# Mutational analysis of a minibinder against a halobacterial Aha1-like protein

The target is the Activator of Hsp90 ATPase homologue 1/2-like C-terminal domain-containing protein from Halobacteria: MTDETANTEIESEAHTDQLTISRTFDAPRERVWRAFTDSDELEQWFVPEGMTASVRANELEAGGEMSIHWTDGERRIENEGHYVDVVEEERLVSGEETDAGDLRLTYEFRDVDGGTEVVITQEFPGSVPDGAAAGWANMLDRLAEVLEGE

The starting design is an 82-residue helical minibinder: MTRKERLKEELEEILRLREEGNPAAAKAVIKNLGVPIYLMFEFPNPDLMLDMYEAVQALKKDPDDEEALEKAIKTIKKEIKQ

Predicted starting complex, target first:
Amino acid sequence: MTDETANTEIESEAHTDQLTISRTFDAPRERVWRAFTDSDELEQWFVPEGMTASVRANELEAGGEMSIHWTDGERRIENEGHYVDVVEEERLVSGEETDAGDLRLTYEFRDVDGGTEVVITQEFPGSVPDGAAAGWANMLDRLAEVLEGE
Amino acid sequence: MTRKERLKEELEEILRLREEGNPAAAKAVIKNLGVPIYLMFEFPNPDLMLDMYEAVQALKKDPDDEEALEKAIKTIKKEIKQ
Repeated sequence: MTDETANTEIESEAHTDQLTISRTFDAPRERVWRAFTDSDELEQWFVPEGMTASVRANELEAGGEMSIHWTDGERRIENEGHYVDVVEEERLVSGEETDAGDLRLTYEFRDVDGGTEVVITQEFPGSVPDGAAAGWANMLDRLAEVLEGE
Repeated sequence: MTRKERLKEELEEILRLREEGNPAAAKAVIKNLGVPIYLMFEFPNPDLMLDMYEAVQALKKDPDDEEALEKAIKTIKKEIKQ
């Protein structure tokens, strides 16, 4: 069992709050990068429990559209975002327009002894939700399974 | 104050403003209701997440939609009690 939920002691800014977590995967950085950027792979893990995902747009470049829908088969949530920065195998930054501004989700990919460390920093439009670390842990567990199936 | 508590207060403020005969102020609050990807972290139950998403989208499309406001308020109250 790997519980690599990040150190969440992050300074809180006056305008937003953020969560920083990290997880190490037993896979090379190129493989982990593909799991975060390939639409078919994203659909396998980047989805709430009990739903399925469909990537509608994935223009992997700064300014490109990133759109993923989540569905329970009857109803749908349409997540519409965009990429802010794409540095192949090093950093992926996406943004979503909210009432608190264009909030960022940042992934950083690093070679480490034993695989790849991914550091995730997510901005929230207020306090970090109580369930945010657990939600990420659940999705990253599914990502670990995706990486093992290769 | 958690994001859920803030959302509840915003929804109740919309109701209060409508009851006071100030629909323009209620509409302004509706415009600032936020949401989308953060719902999965606020609403781990997917049925409540979908209920809230639909209600907020309906309110943004039609700020006078009484049924949508009622649904949003009921949904956030259910979530907070859990």

The site has two adjoining parts. Binder helix 3 lies against a largely hydrophobic surface that includes target Phe124, Pro129, Trp136 and Met139. Binder helix 4 covers target Met51 and Ile77 and presents acidic side chains to target Arg75.

All structures and binding effects here are computed estimates that experiments would have to confirm. Each mutant is built from, and compared with, the incumbent, meaning the best design so far.

## 1. P46Y

The P46Y mutant ranks far lower than the starting design. Binder Pro46, in helix 4, rests against target Met51, whereas the tyrosine mutant has no reliably predicted binding mode. A large aromatic ring may not fit here, or the helix may depend on proline's restricted backbone.

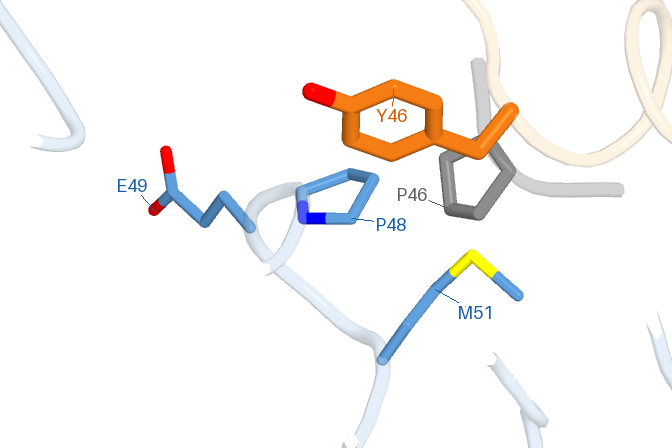
P46Y near target Pro48, Glu49 and Met51, with the old side chain in gray, the new one in orange and target residues in blue. Here and below, any dashes link polar atoms that lie close in one sampled model; a bond that most other predictions lack is treated as absent in the text.

## 2. E54W

E54W underperforms in silico by a wide margin. Binder Glu54, in helix 4, lies along target Arg75 and forms a salt bridge with it. Tryptophan removes the negative charge and adds bulk, either of which could explain why the binder's placement becomes uncertain.

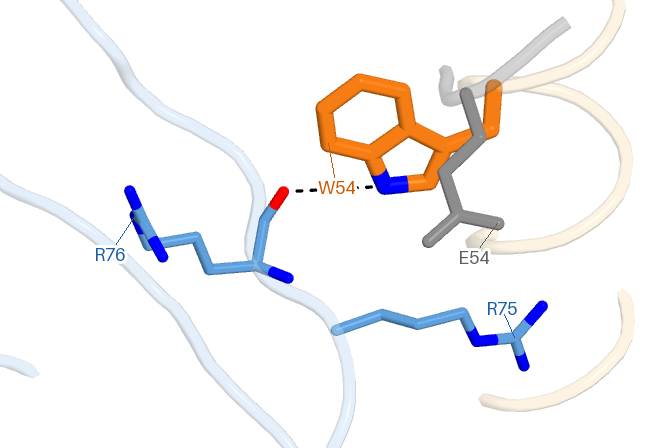
E54W beside target Arg75 and Arg76.

## 3. F41M

With F41M, the design ranks much lower. Binder Phe41 projects from helix 3 among target Gln122, Phe124, Pro129, Ala132, Gly135 and Trp136. Methionine is also hydrophobic but yields no convincing complex, suggesting that a flexible chain cannot replace the broad, rigid ring.

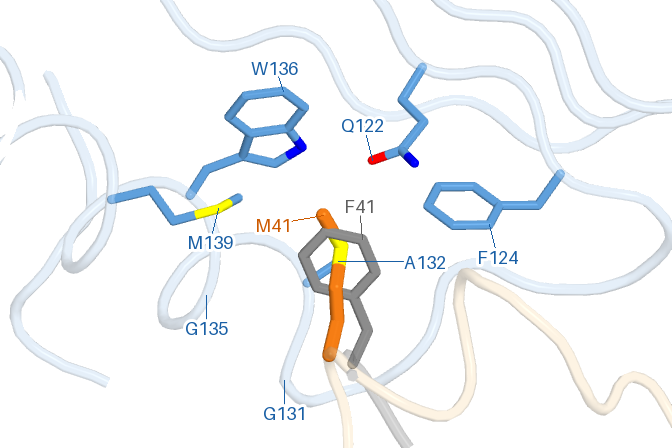
F41M among target Phe124, Ala132, Trp136 and Met139.

## 4. Y53V

Y53V ranks lower than the incumbent. Binder Tyr53, in helix 4, contacts target Ile77 and hydrogen-bonds to the backbone of target Glu78. Valine keeps the hydrophobic contact but has no hydroxyl for that bond.

Elsewhere, binder Ile37 parts from target Trp70, binder Leu50 from target Arg76, and binder Glu54 loses its salt bridge to target Arg75. The tyrosine may therefore help seat the surrounding interface.

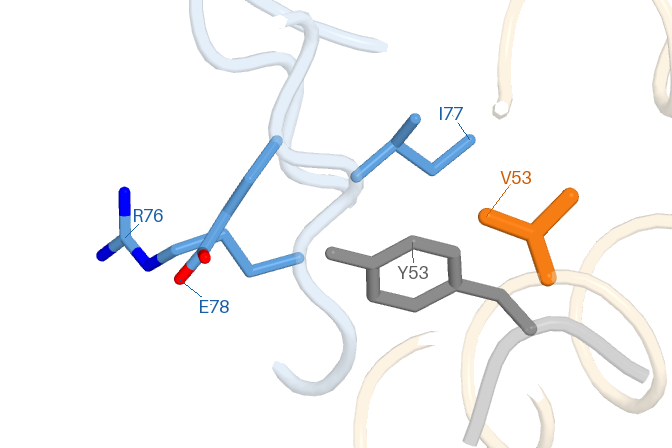
Y53V alongside target Arg76, Ile77 and Glu78.

## 5. L50E

A large drop in rank follows L50E. Binder Leu50, in helix 4, nestles among target Met51, Asp72, Arg75, Arg76 and Ile77, but the mutant cannot be placed with confidence. Burying a carboxylate near target Asp72 probably costs more than the nearby arginines can repay.

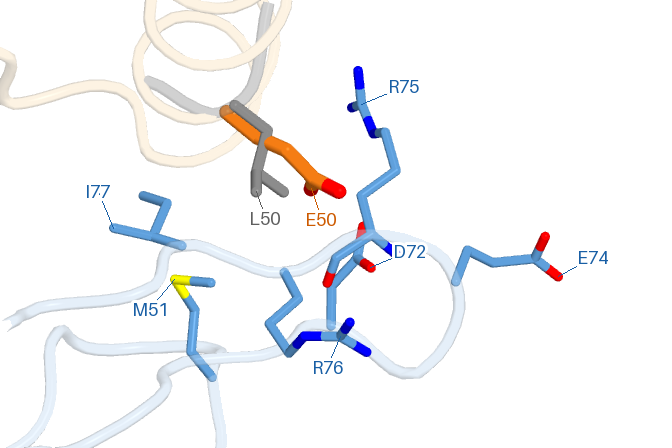
L50E superimposed on the earlier design's pose, with target Met51, Asp72, Arg75 and Ile77.

## 6. M49Q

M49Q strongly underperforms the incumbent in silico. Binder Met49, in helix 4, meets a nonpolar cluster of target Pro48, Met51 and Ile77. Glutamine has a similar length, yet no dependable interface emerges, plausibly because its amide would shed water without finding hydrogen-bond partners.

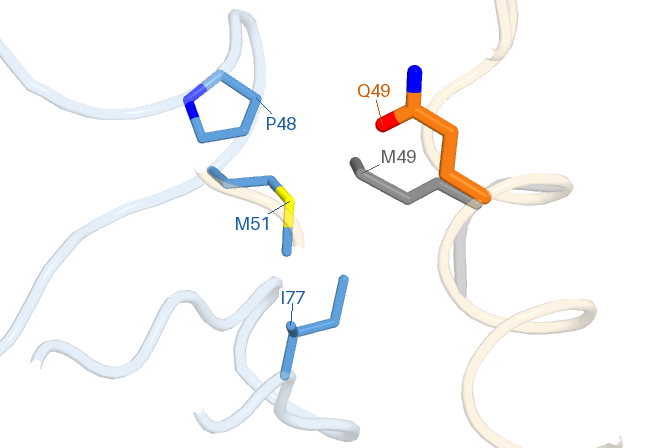
M49Q overlaid on the earlier design's pose, near target Pro48, Met51 and Ile77.

## 7. F41L

The F41L mutant ranks far lower. The fit of binder Phe41 between target Phe124, Pro129 and Trp136 gives way to a poorly defined complex. Together with the methionine result, this suggests that the pocket needs the size and flat shape of the ring as well as its hydrophobicity.

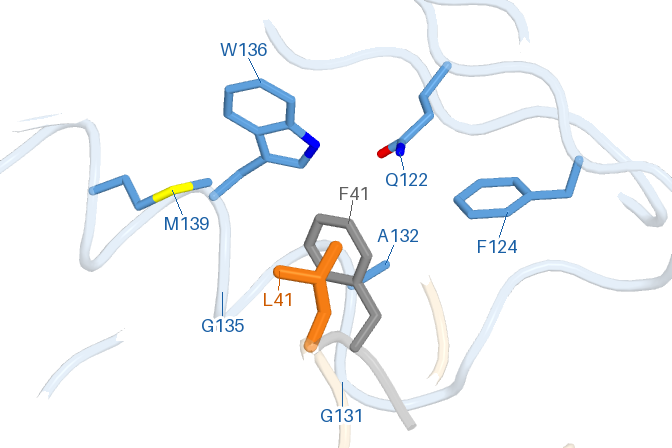
F41L surrounded by target Gln122, Phe124, Gly135 and Trp136.

## 8. Y53R

Y53R falls far below the incumbent, which is still the starting design. Where binder Tyr53 engages target Ile77 and Glu78, arginine leaves no trustworthy contacts to inspect. Its charge may be poorly suited to the surface of target Ile77, which would fit the milder loss with nonpolar valine.

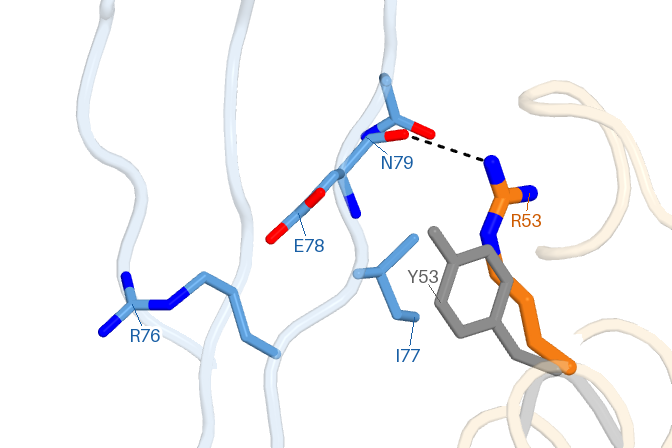
Y53R next to target Arg76, Ile77, Glu78 and Asn79.

## 9. L59F

L59F outperforms the starting design in silico, and this mutant becomes the incumbent. Neither leucine nor phenylalanine at this helix 4 position touches the target consistently. Elsewhere, binder Asn32 gains contact with target Ala100 and binder Pro46 with target Gly50, while binder Ile37 loosens from target Trp70.

The effect appears indirect. The larger ring may adjust how the binder's helices sit together, although the contacts do not establish this.

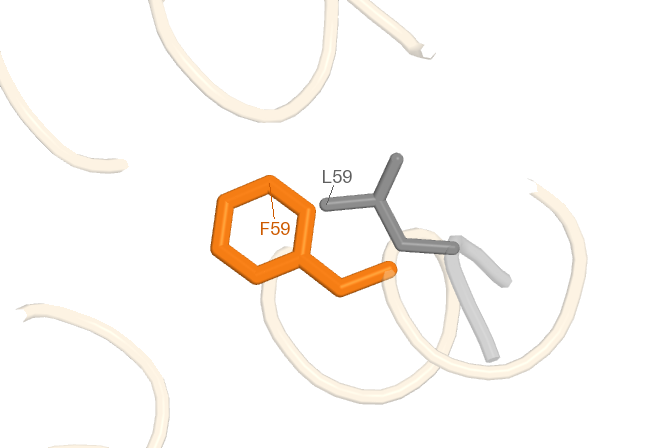
L59F, with no target residue close enough to be drawn.

## 10. I37T

Added to the L59F incumbent, I37T ranks much lower. Binder Ile37, in helix 3, now only grazes target Phe46, Trp70, Asn79, Leu103 and Gln122, yet threonine leaves the binding mode unresolved. Such light contacts do not explain the size of the loss, though a hydroxyl may be unwelcome in these partly hydrophobic surroundings.

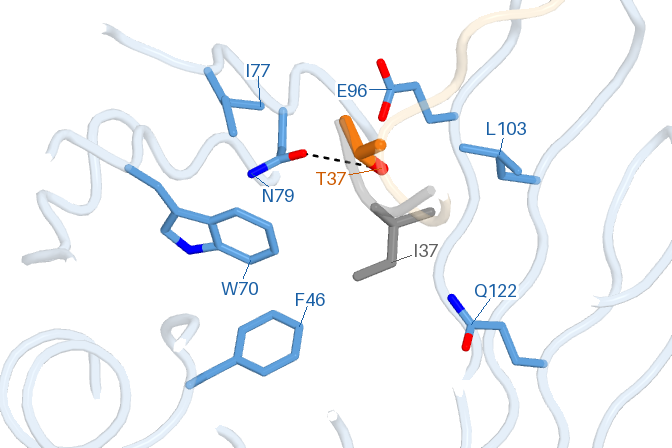
I37T among target Phe46, Trp70, Asn79 and Leu103.

## 11. I37R

In silico, I37R heavily underperforms the incumbent. Binder Ile37 sits at the edge of contact with target Phe46, Trp70 and Leu103, and the mutant finds no credible position on the target. A space that accommodates isoleucine may be too confined or too nonpolar for arginine.

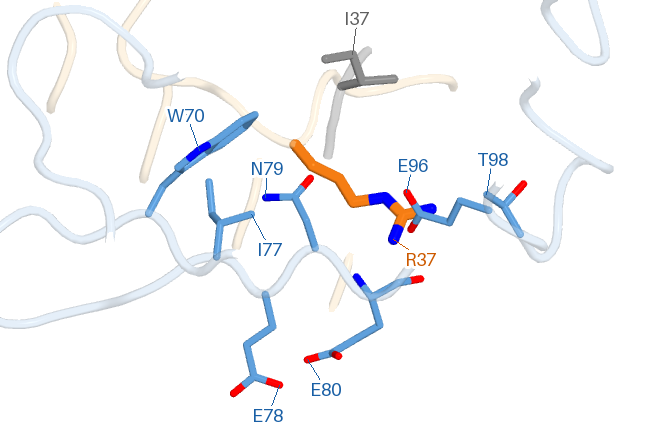
I37R mapped onto the earlier design's pose, with target Trp70, Asn79 and Glu96.

## 12. Y38F

Y38F sends the design far down the ranking. Binder Tyr38, in helix 3, lies against target Leu103, Phe124, Pro125 and Pro129, and without its hydroxyl the predicted complex is unreliable. Tyr38 hydrogen-bonds to the backbone of target Glu123 in the starting design but not in the incumbent, so the contacts offer no clear explanation.

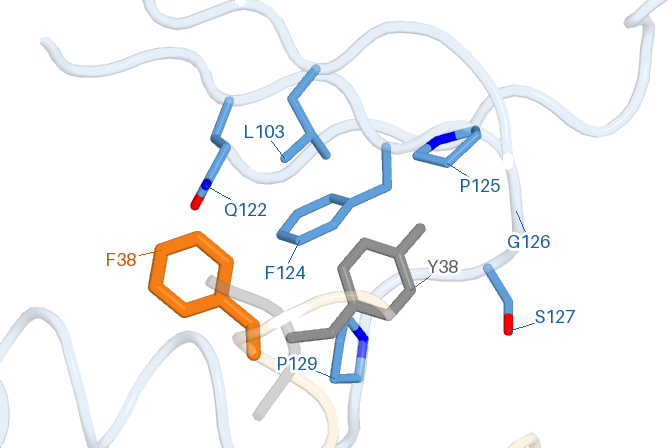
Y38F against target Leu103, Phe124, Pro125 and Pro129.

## 13. Y38R

The Y38R mutant ranks higher, making L59F+Y38R the incumbent. Of the tyrosine's partners, binder Arg38 retains only target Pro129. The gains lie elsewhere: binder Arg3 forms a backbone hydrogen bond with target Asp130, binder Lys31 forms a salt bridge with target Asp99, and binder Phe41 reaches target Met139.

Replacing the rigid ring with a flexible chain may let the binder settle differently. Arg38 makes no salt bridge itself, so its charge cannot be assumed to be the cause.

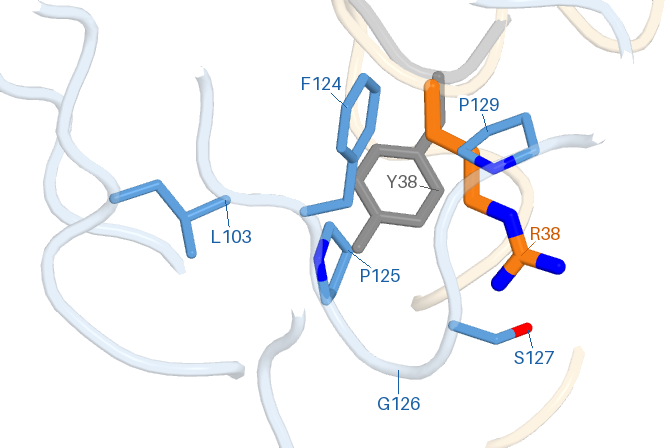
Y38R near target Phe124, Pro125, Ser127 and Pro129.

## 14. I37R

On the L59F+Y38R background, I37R again ranks far lower. Binder Ile37 here just brushes target Gln122 and Phe124, and arginine once more gives no well-defined complex. The repeat, together with the threonine result, suggests a preference for a nonpolar side chain even where direct contact is sparse.

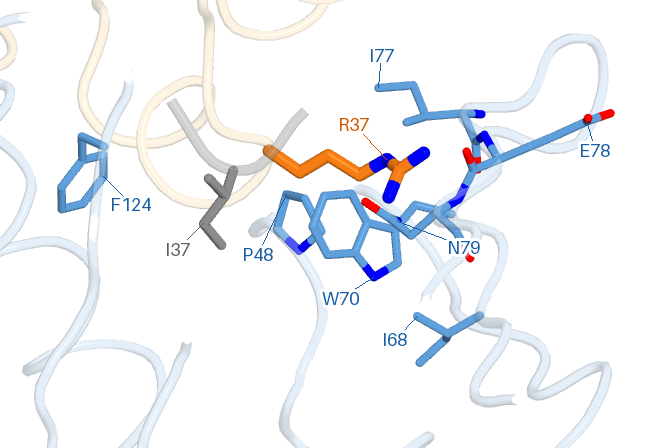
I37R superimposed on the earlier design's pose, among target Pro48, Trp70, Ile77 and Phe124.

## 15. L50K

L50K underperforms sharply in silico. Binder Leu50 still sits between target Met51, Asp72, Arg75, Arg76 and Ile77, whereas the lysine mutant has no dependable placement. Since both charges fare badly here, the likely requirement is hydrophobic packing, even with charged target residues nearby.

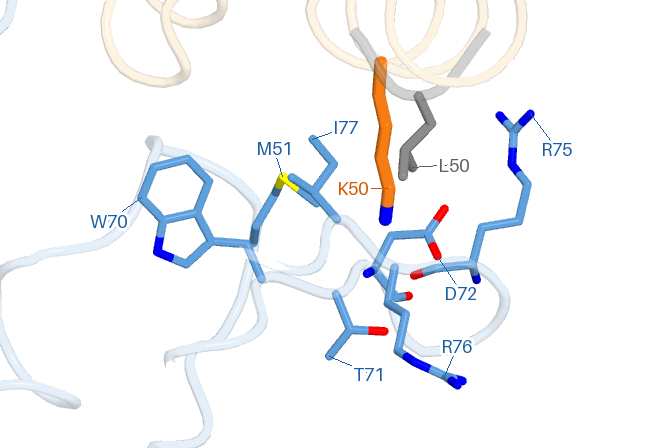
L50K overlaid on the earlier design's pose, beside target Met51, Asp72, Arg75 and Ile77.

## 16. R38P

With R38P, the design ranks far below the incumbent. Binder Arg38 touches target Pro129, but with proline the whole arrangement becomes uncertain. Proline lacks a backbone amide hydrogen and restricts the chain, so it may distort helix 3, which also carries binder Phe41.

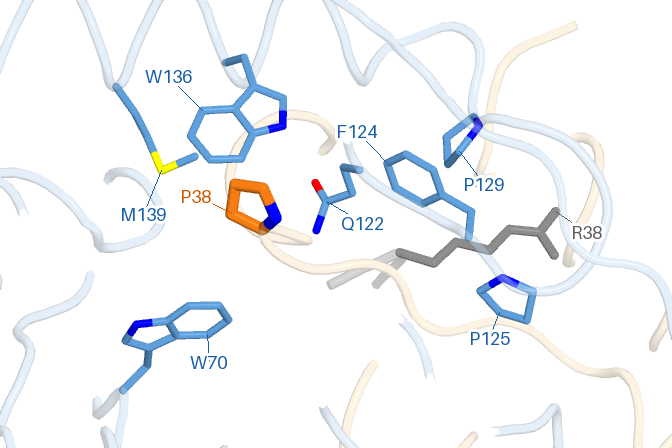
R38P mapped onto the earlier design's pose, with target Phe124, Pro125 and Pro129.

## 17. R38L

R38L ranks about level with the incumbent, so arginine is retained. Binder Leu38 contacts target Phe124 in place of Pro129. Binder Arg3 loses its backbone hydrogen bond with target Asp130, and binder Phe41 loses contact with target Phe124 and Pro129. The new hydrophobic contact may offset these losses, and a positive charge at position 38 appears unnecessary.

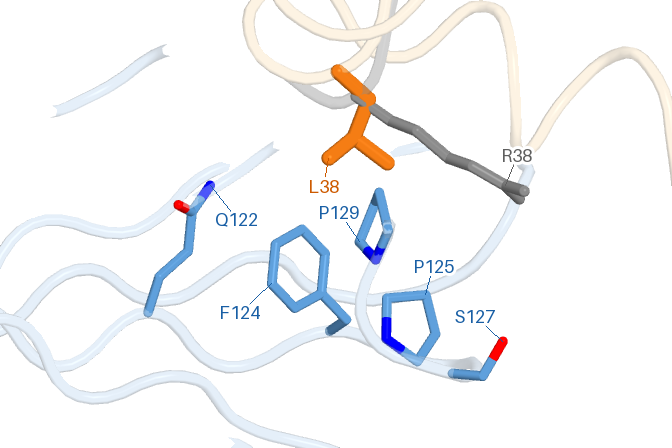
R38L alongside target Gln122, Phe124 and Pro129.

## Final design and target preferences

The best design overall is L59F+Y38R, which ranks far higher than the start and has a confidently predicted interface: MTRKERLKEELEEILRLREEGNPAAAKAVIKNLGVPIRLMFEFPNPDLMLDMYEAVQAFKKDPDDEEALEKAIKTIKKEIKQ

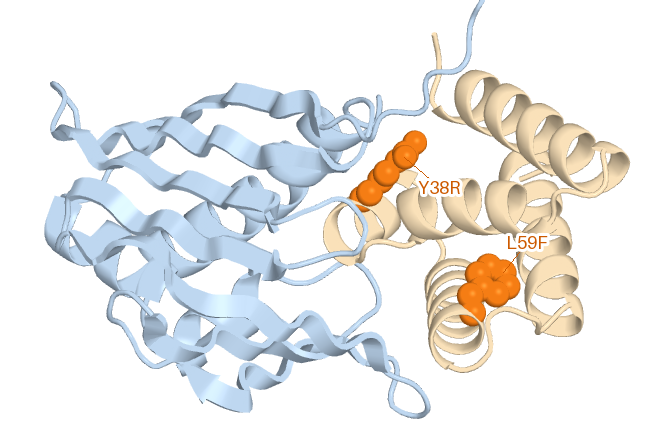
The final complex, with the target in pale blue, the binder in pale orange and the side chains changed by L59F+Y38R as orange spheres.

The predictions favor a hydrophobic center built from binder helices 3 and 4. On helix 3, they favor phenylalanine at position 41 for the pocket around target Phe124 and Trp136, and isoleucine at 37. Binder Met40 also contacts target Pro48, Trp70 and Met139, but is untested. On helix 4, they favor Pro46, Met49 and Leu50 over the patch around target Met51. Polar contacts border this center, with binder Tyr53 reaching the backbone of target Glu78 and binder Asp47, Asp51 and Glu54 pairing with target Arg75, although only Glu54 is tested among these acids.

Binder position 38 does best with arginine or leucine, and phenylalanine is preferred to leucine at 59, outside the direct interface. For predicted binding, the changes to avoid are polar or charged side chains at 37, 49 and 50, methionine or leucine at 41, bulky aromatics at 46 and 54, valine or arginine at 53, and proline or phenylalanine at 38.